# Side-chain substitutions in an antibody against a winged helix protein

An aspartate flanked by serines stood out in the antibody's site on its target, a winged helix DNA-binding domain-containing protein. It offered hydrogen bonds through both its backbone and its charged side chain.

Target sequence: MSDPQVPPALDKEIHHPTRLTVAAFLSGCAEAEFSAVRDYCGVSDSVLSKTVTALEKAGYVSVRKGYFGKRPRTWLSLTFTGRRALAAHLAALEQIAGAARRAGAEGAPPEA

Starting antibody Fv: VH: EVQLQQSGPELVQPGASVKISCKTSGYTNTVTYIHWVKQSHGKSLEWIGGINTVFGITSYKQSFKDKATLTVDKSSSTAYMELNSLTSEDSAVYYCATGNGDYWGQGTLVTVSA VL: DILLTQSPAILSVSPGERVSFSCRASQSVGDSLHWFQQRINGSPRLLIEYAAYLASGIPSRFSGSGSGTDFTLTINSVESEDIADYYCQQGYEYPLTFGSGTKLEIK

Folding the sequences together gives this model.
């Protein structure tokens, strides 16, 4: 017996467009350069930096600094904790969307 | 090597619209963001906005929100900027550029006739 | 919007001289400050990214320094091919902004 007024728990550290996009991008790779994540997310340096700081504080993102030639580089990766948190958050979102779709379909005629 | 090829010059009347293309060639899978920049004659560069080429998500400078519309066609690796309701103040060279500005198009001259 | 003030508007130097370009931001941009060269009838060309780092293919006579609000581009021995306009640009926050430029002339 489910209580339809109790929503699935969403991870407040991930439930933000930029934070979710960063986590999702990093889940598809071992690590990525800061500028690649920035371009993919379509945000400024300051927005990504603040997003990464928040995700790092949450324990979801790891930051590695090094060099490519003489140029410093920053690489980002999703931690084990971050991967599990993202998966749980996506599952919660799917549960919300699926329940809403089923509720809407009860009022519509069936299609072939 | 990435190359950005823009459409040719436009001579248009006030009140008209123009759509500028920016085609990416070379290692196109590495280009995920395109900036658009305006340069009026003899003046500095002004950022108009940009577009994420994966999702089509846009950002605009506030003064251009009602002037410019940015789109992408993923199948042709082409970004577009449409400028509407043209006035003489819109006469400029318009550039597209990649994320960090590593690559720029050759520029598109738009001239709005008085 | 972050204002970038470039000074001077025009630099006029002889070949072989050392020249420096100034860019001041109206608020801190950290190290998110980039330098571009634009020759007459040309597109902008990235010279320096993140205040200090040479872009690919840029000669070592170019260098950059600074952080926060005060930034400098330096050419340690000017060549005739360096005749151009030079712009700083901040990538710290939207809207992205450019300085008004400094024109380099060779005597």
């Amino acid at each position: 017996m489910s209580d339809p007024q109790v929503p699935p728990a969403l991870d407040k550290e991930i439930h933000h467009p930029t934070r979710l996009t960063v986590a999702a991008f990093l889940s598809g790779c071992a690590e990525a350069e800061f500028s690649a994540v920035r371009d993919y997310c379509g945000v400024s340096d300051s927005v990504l930096s603040k997003t990464v700081t928040a995700l790092e504080k949450a324990g979801y993102v790891s930051v590695r600094k090094g060099y490519f030639g003489k140029r410093p580089r920053t690489w980002l990766s999703l931690t084990f904790t971050g991967r599990r948190a993202l998966a749980a958050h996506l599952a919660a979102l799917e549960q919300i969307a699926g329940a809403a779709r089923r509720a809407g379909a009860e009022g519509a005629p069936p299609e072939a | 090597e990435v190359q950005l090829q823009q459409s040719g010059p436009e001579l248009v009347q006030p009140g008209a619209s123009v759509k500028i293309s920016c085609k990416t060639s070379g290692y196109t899978n590495t280009v995920t963001y395109i900036h658009w920049v305006k340069q009026s004659h003899g003046k500095s560069l002004e950022w108009i906005g940009g577009i994420n080429t994966v999702f089509g998500i846009t950002s605009y400078k506030q003064s251009f929100k009602d002037k410019a519309t940015l789109t992408v066609d993923k199948s042709s690796s082409t970004a577009y900027m449409e400028l509407n309701s043209l006035t003489s103040e819109d006469s400029a060279v318009y550039y597209c550029a990649t994320g960090n500005g590593d690559y720029w198009g050759q520029g598109t001259l738009v001239t709005v006739s008085a | 919007d972050i204002l970038l003030t470039q000074s001077p508007a025009i630099l006029s130097v002889s070949p072989g001289e050392r020249v420096s370009f100034s860019c001041r931001a109206s608020q801190s941009v950290g190290d998110s400050l980039h330098w571009f060269q634009q020759r007459i009838n040309g597109s902008p060309r990235l010279l320096i990214e993140y205040a200090a780092y040479l872009a690919s293919g840029i000669p070592s006579r170019f260098s950059g320094s600074g952080s926060g609000t005060d930034f400098t581009l330096t050419i340690n021995s000017v060549e005739s091919e360096d005749i151009a306009d030079y712009y700083c640009q901040q990538g710290y926050e939207y809207p992205l902004t450019f300085g008004s430029g400094t024109k380099l002339e060779i005597k």

All structures and outcomes described here were computed, not measured. Residues are numbered sequentially along each chain, not by an antibody convention.

In the starting model, that aspartate, target D45, was held by light-chain S32, Y50 and G91. The heavy chain covered target R38 to G42, while light-chain E49 and Y53 met target R71. Each variant was made from, and compared with, the best design so far, called the incumbent.

## 1. Light-chain S32->T and Y92->H

These substitutions appeared inconsequential for predicted binding, and the starting design remained the incumbent. In CDR-L1, T32 still rested against target D45 but lost the serine's hydrogen bond. In CDR-L3, H92 kept the backbone bonds to target S46, though not to S44. Elsewhere, heavy-chain T32 gained contact with target D39.

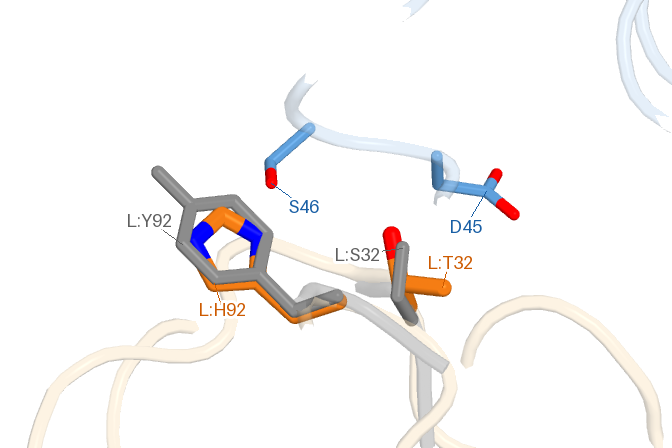
Light-chain S32->T and Y92->H near target D45 and S46, with old side chains gray, new ones orange and target residues blue. Each close-up shows one of several predicted models, with close polar atoms joined by dashes; a bond that most other predictions lack is treated as absent in the text.

## 2. Light-chain Y50->R and Y92->Q

With this pair, predicted affinity stayed at about the incumbent's level, and neither substitution was kept. In CDR-L2, R50 exchanged hydrogen bonds with target R38 and D45 for one to the P72 backbone, close to the like charge of target R73. Q92 reproduced the tyrosine's contacts with target S44 and S46, probably because this position bonded through its backbone.

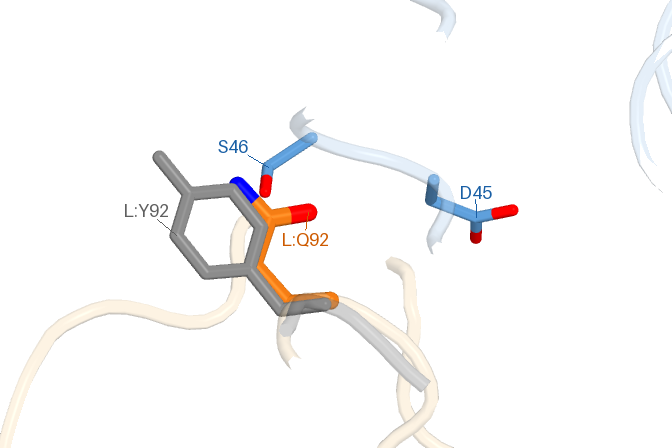
Light-chain Y92->Q beside target D45 and S46.

## 3. Heavy-chain Y33->E and light-chain Y53->F

Computationally, the antibody carrying these substitutions bound far less favorably than the incumbent and was discarded. Y33, in CDR-H1, had lain against target D39 and G42. Glutamate put a negative charge beside D39, making repulsion a plausible cause. However, F53 in CDR-L2 also lost target R71 while keeping P72, and heavy-chain N100 lost its hydrogen bond to target R38.

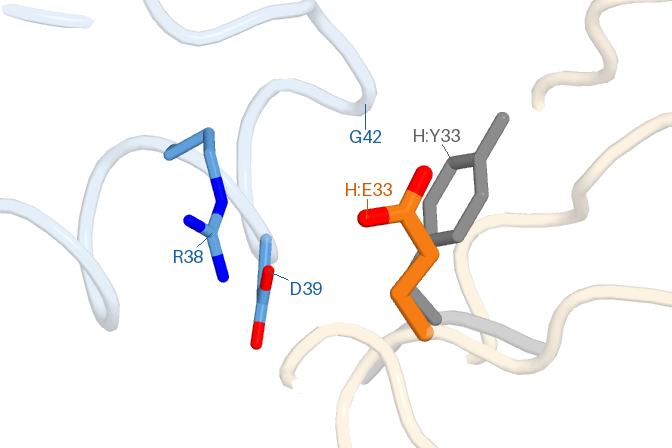
Heavy-chain Y33->E with target R38, D39 and G42.

## 4. Heavy-chain V54->K and light-chain E49->R

As long as both substitutions were included, the antibody was predicted to fall far short of the incumbent, so neither was retained. K54, in CDR-H2, touched target Y40 as valine had. The likelier culprit was framework residue R49, which replaced a salt bridge to target R71 with neighboring positive charges. The bond from heavy-chain N100 to target R38 also disappeared.

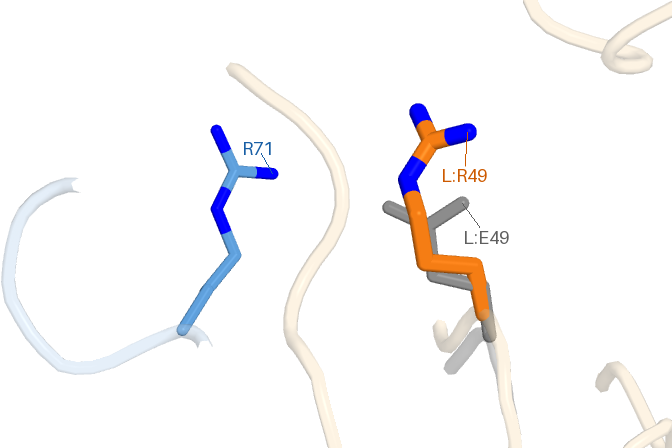
Light-chain E49->R beside target R71.

## 5. Light-chain G91->T and E93->N

As a variant of the incumbent, this CDR-L3 pair was a weaker predicted binder and was dropped. T91 kept the backbone bond to target D45 and added another hydrogen bond to it. N93 bonded to target S46, which glutamate had only grazed. These gains did not explain the decline, although replacing glycine can strain a loop.

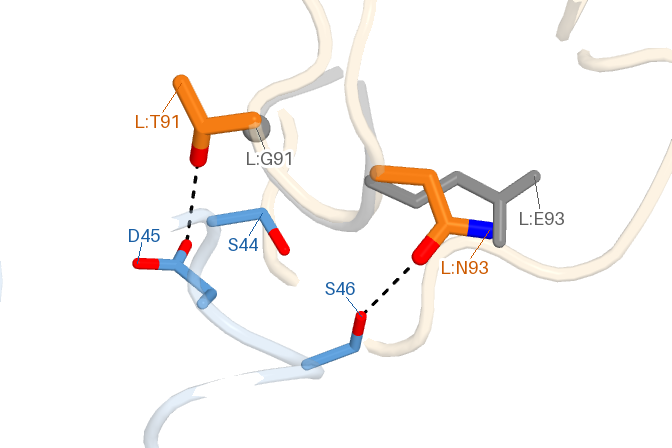
Light-chain G91->T and E93->N with target S44, D45 and S46.

## 6. Heavy-chain F55->L and light-chain Y50->F

Put simply, these substitutions left the modelled antibody sticking about as tightly as before, and the incumbent stood. L55, in CDR-H2, preserved the nonpolar contact with target Y40. F50 stayed against target D45 but, lacking a hydroxyl, made no hydrogen bonds to R38 or D45. Those bonds may have offered little advantage over bonds to water.

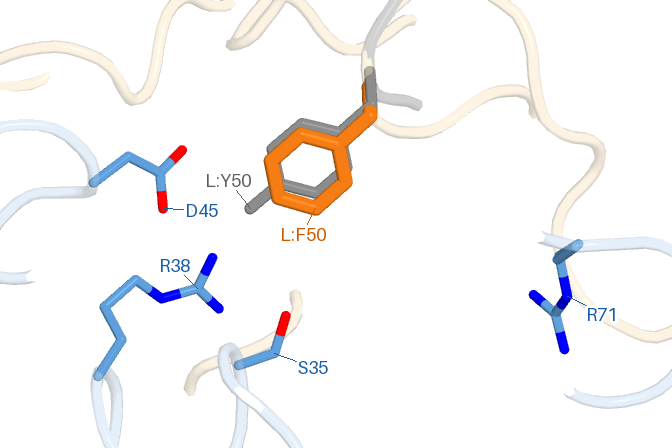
Light-chain Y50->F among target S35, R38, D45 and R71.

## 7. Light-chain Y92->I and Y94->S

This pair appeared severely detrimental to predicted binding and was rejected. The antibody could not be placed reliably, so its new contacts were unknown. Y94, in CDR-L3, had covered target V43 and S44 and bonded to the G42 backbone. Serine was probably too short to do so, though branched I92 might also have disturbed the backbone bonds to target S44 and S46.

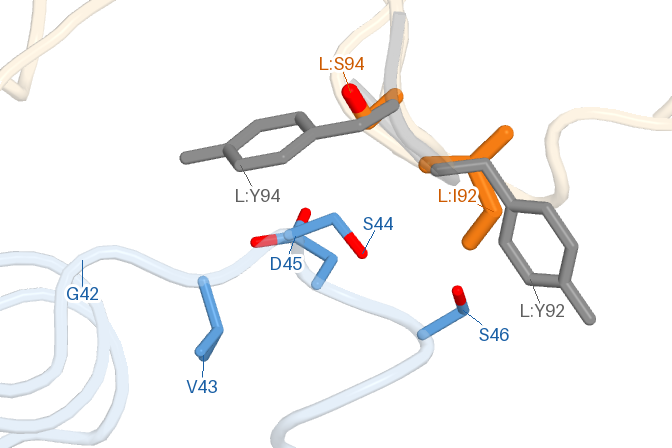
Light-chain Y92->I and Y94->S with target G42 through S46.

## 8. Heavy-chain F55->I and light-chain Y50->F

With these substitutions, computed affinity was roughly retained, and the incumbent was unchanged. I55 only brushed target Y40, while F50 again lay against target D45 without the tyrosine's hydrogen bonds. Heavy-chain N100 also lost its bond to target R38, suggesting that this loss alone had not caused the large declines in variants 3 and 4.

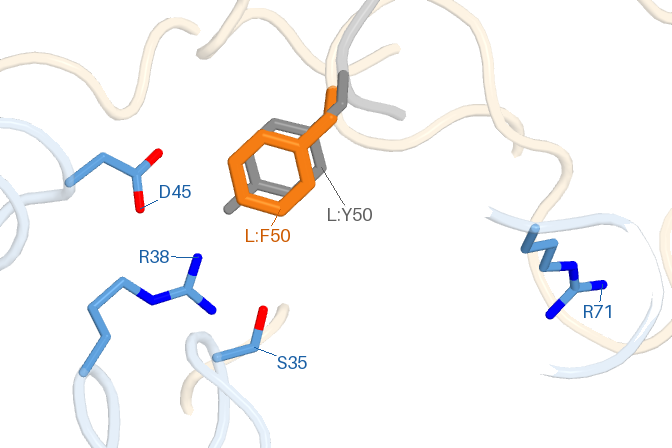
Light-chain Y50->F with target S35, R38, D45 and R71.

## 9. Heavy-chain V31->I and light-chain A55->M

Computationally, the antibody carrying this pair bound more favorably than the incumbent and took its place. Neither valine nor isoleucine at CDR-H1 position 31 touched the target consistently. M55, in CDR-L2, just reached target R71, whereas alanine had made no lasting contact. So faint a contact did not explain the gain. Either larger side chain might have helped support its loop.

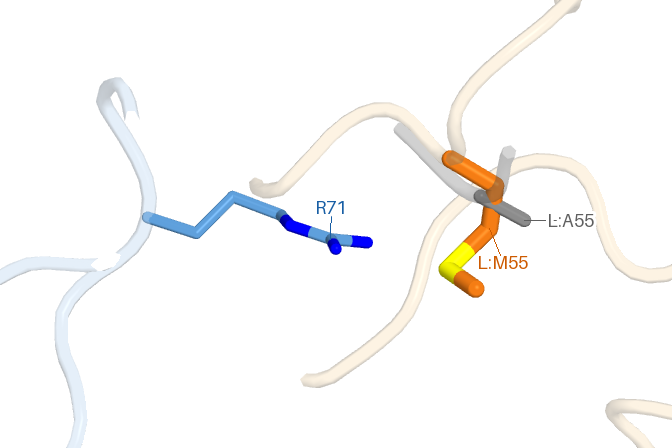
Light-chain A55->M near target R71.

## 10. Light-chain S32->Y and L54->D

With both substitutions included, the antibody was predicted to underperform the new incumbent and was set aside. Y32 touched target D45 without the serine's hydrogen bond, while D54 in CDR-L2, like leucine, only skimmed target R71. Light-chain Y50 also lost its hold on target D45, and light-chain Y94 its bond to target G42. The bulky ring at position 32 may have displaced its neighbors.

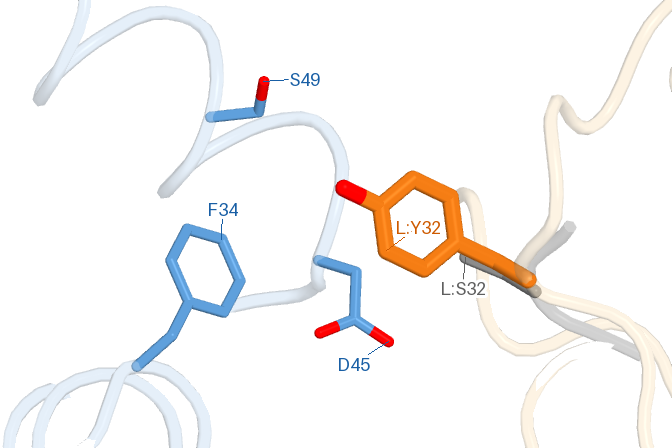
Light-chain S32->Y with target F34, D45 and S49.

## 11. Light-chain Y53->N and Y94->D

As a variant of the incumbent, this combination was a weaker binder in the model and was not kept. N53 retained contact with target P72 but not R71. D94 scarcely reached target S44, giving up the tyrosine's coverage of G42 to S44 and its bond to the G42 backbone. A short, charged side chain seemed poorly suited to the surface around nonpolar V43.

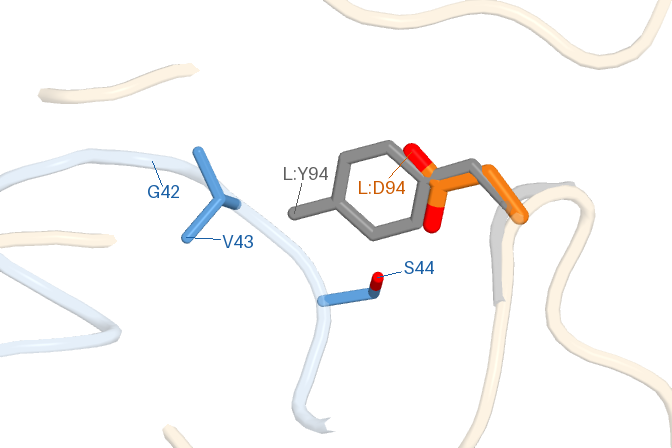
Light-chain Y94->D beside target G42, V43 and S44.

## 12. Light-chain Y53->N and Y94->F

Put simply, this pair made the modelled antibody stick more tightly, and the variant became the incumbent. N53 again kept only target P72, while F94 lay against target V43 and S44 without the bond to G42. Heavy-chain N52 gained a hydrogen bond to the target D39 backbone, and light-chain E49 now formed its salt bridge with target R73 instead of R71.

Variants 11 and 12 differed only at light-chain position 94, isolating the advantage of phenylalanine over aspartate. The ring thus seemed useful and the hydroxyl dispensable, although the gain over the previous incumbent could not be divided between F94 and N53.

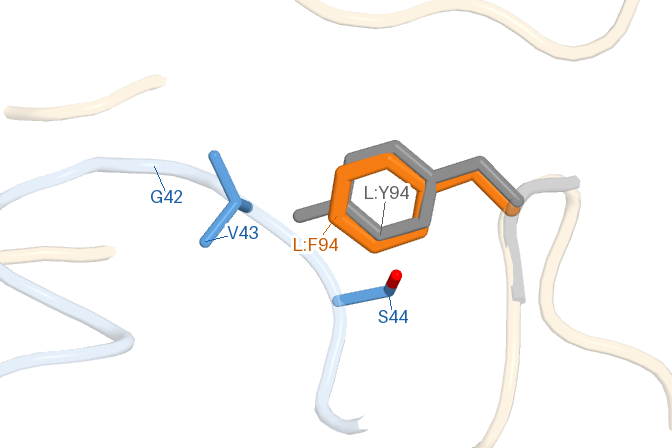
Light-chain Y94->F beside target G42, V43 and S44.

## 13. Light-chain N53->R and L54->E

These substitutions appeared to make little difference to predicted binding and were not adopted. R53 formed a salt bridge with target E33, bonded to the P72 backbone and leaned on R71 and R73. E54 turned a marginal contact with target R71 into a salt bridge. Repulsion between R53 and target R73, or the cost of stripping water from charges, may have offset these additions.

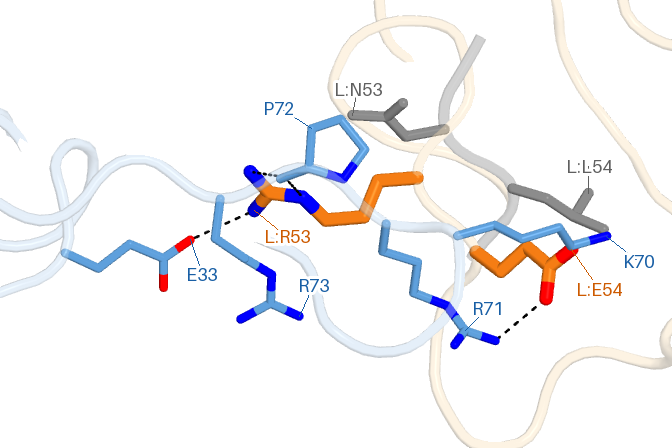
Light-chain N53->R and L54->E with target E33, R71, P72 and R73.

## 14. Heavy-chain Y33->E and light-chain G91->T

With this pair, predicted affinity fell far below the incumbent's, and the variant was discarded. No dependable binding geometry emerged. The substitutions removed the ring lying on target D39 and G42 and the glycine bonded to target D45. Each had already appeared in an unfavorable variant, but neither was tested alone.

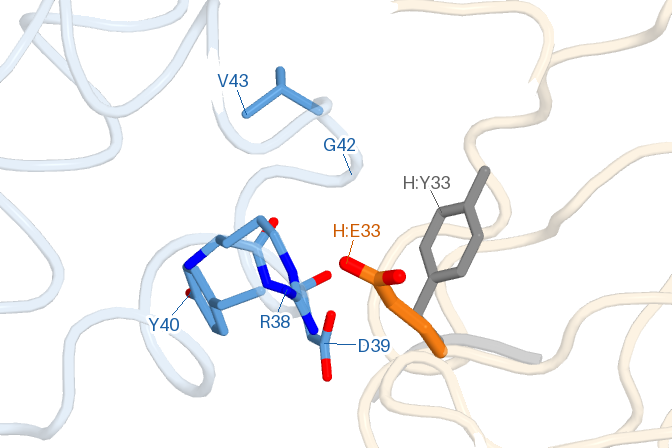
Heavy-chain Y33->E, laid onto the incumbent's pose, with target R38, D39, Y40 and G42.

## 15. Light-chain Y50->G and Y92->K

Computationally, the antibody with these substitutions bound less favorably than the incumbent, which stayed. G50 lost the contacts with target R38 and D45, and light-chain S32 no longer nestled against D45. K92 held target S46 but lost the bond to S44. A new hydrogen bond from heavy-chain G99 to target R38 and a salt bridge from light-chain E49 to target R71 did not compensate. Since phenylalanine and arginine had been tolerated at position 50, removing the side chain altogether was a plausible cause.

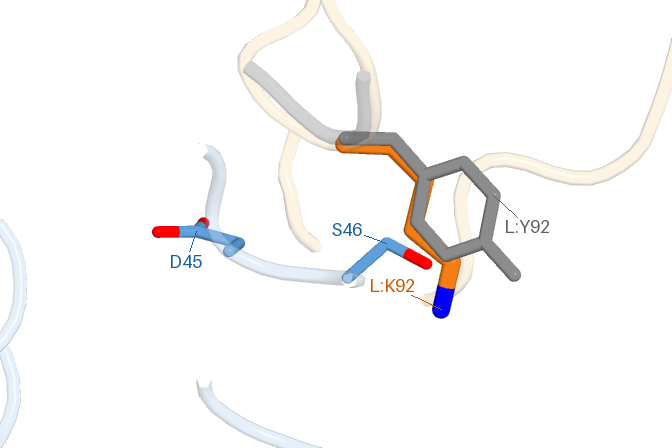
Light-chain Y92->K near target D45 and S46.

## 16. Heavy-chain F55->I and light-chain E49->S

As long as it carried this pair, the antibody was expected to bind less well than the incumbent, so neither substitution was kept. I55 again made only glancing contact with target Y40. S49 lost the salt bridge to target R73 and hardly reached R71. In the heavy chain, N52 lost its bond to target D39, while S59 gained one to target G42. Because I55 had been tolerated in variant 8, albeit in an earlier background, suspicion fell on the missing charge.

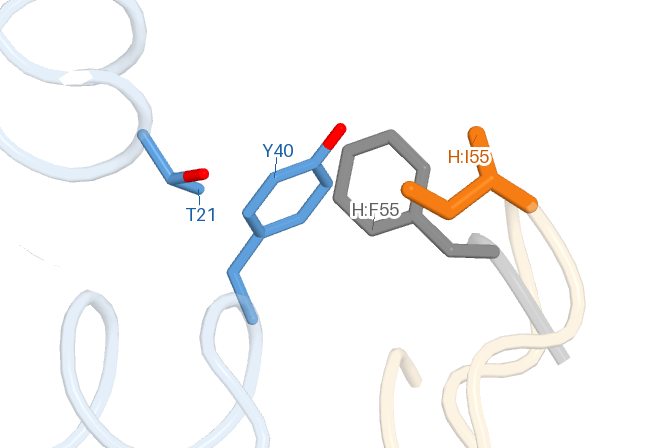
Heavy-chain F55->I with target T21 and Y40.

## 17. Heavy-chain N52->F and light-chain F94->Y

As a variant of the incumbent, this pair was a far weaker predicted binder and was rejected. Its position on the target was too uncertain to assign contacts. Y94 had been accommodated in earlier incumbents, which pointed toward F52 in CDR-H2. That bulky, nonpolar side chain could not replace the asparagine's hydrogen bonds to the backbone of target D39 and Y40.

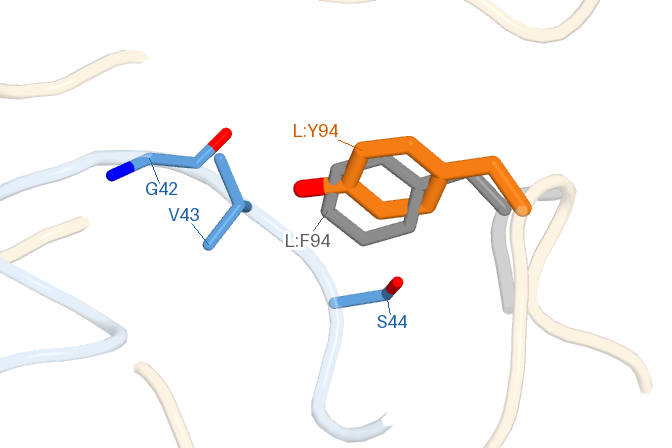
Light-chain F94->Y, laid onto the incumbent's pose, with target G42, V43 and S44.

## The resulting design and the target's preferences

Variant 12 was the best design overall and was predicted to bind far better than the starting antibody. It carried heavy-chain V31->I and light-chain Y53->N, A55->M and Y94->F.

Final sequence: VH: EVQLQQSGPELVQPGASVKISCKTSGYTNTITYIHWVKQSHGKSLEWIGGINTVFGITSYKQSFKDKATLTVDKSSSTAYMELNSLTSEDSAVYYCATGNGDYWGQGTLVTVSA VL: DILLTQSPAILSVSPGERVSFSCRASQSVGDSLHWFQQRINGSPRLLIEYAANLMSGIPSRFSGSGSGTDFTLTINSVESEDIADYYCQQGYEFPLTFGSGTKLEIK

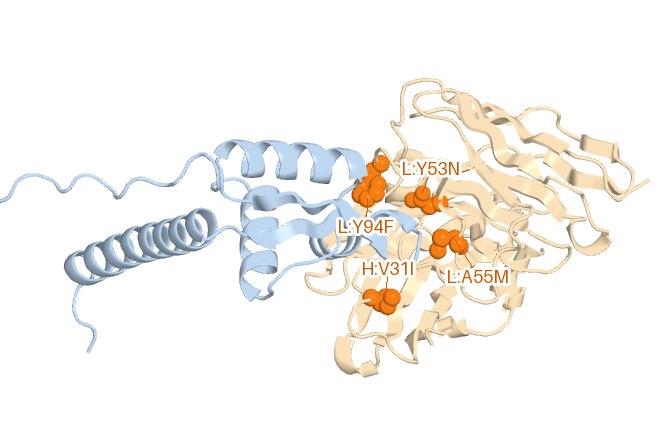
The whole final complex, with the target pale blue, the antibody pale orange and side chains that differ from the start as orange spheres.

Because substitutions came in pairs, most preferences at single positions remained inferences. In the heavy chain, the predictions favored aromatic Y33 against target D39 and G42, and compact, polar N52 against the backbone of D39 and Y40. Heavy-chain T32, V54 and F55 surrounded target Y40, with leucine tolerated at position 55.

In the light chain, they favored a nonpolar ring at position 94 over target V43 and S44, and an acidic residue at 49 facing target R71 or R73. Around target D45, they favored a small residue at light-chain 32, glycine at 91 and a substantial side chain at 50. Position 92 bonded through its backbone and accepted histidine or glutamine. Heavy-chain I31 and light-chain M55 helped as a pair despite minimal target contact.

The predictions disfavored variants with a negative charge beside target D39 or a positive one at light-chain 49, bulk at heavy-chain 52 or light-chain 32, or short replacements at light-chain 49, 50 or 94. Extra hydrogen bonds and salt bridges did not by themselves ensure better predicted binding.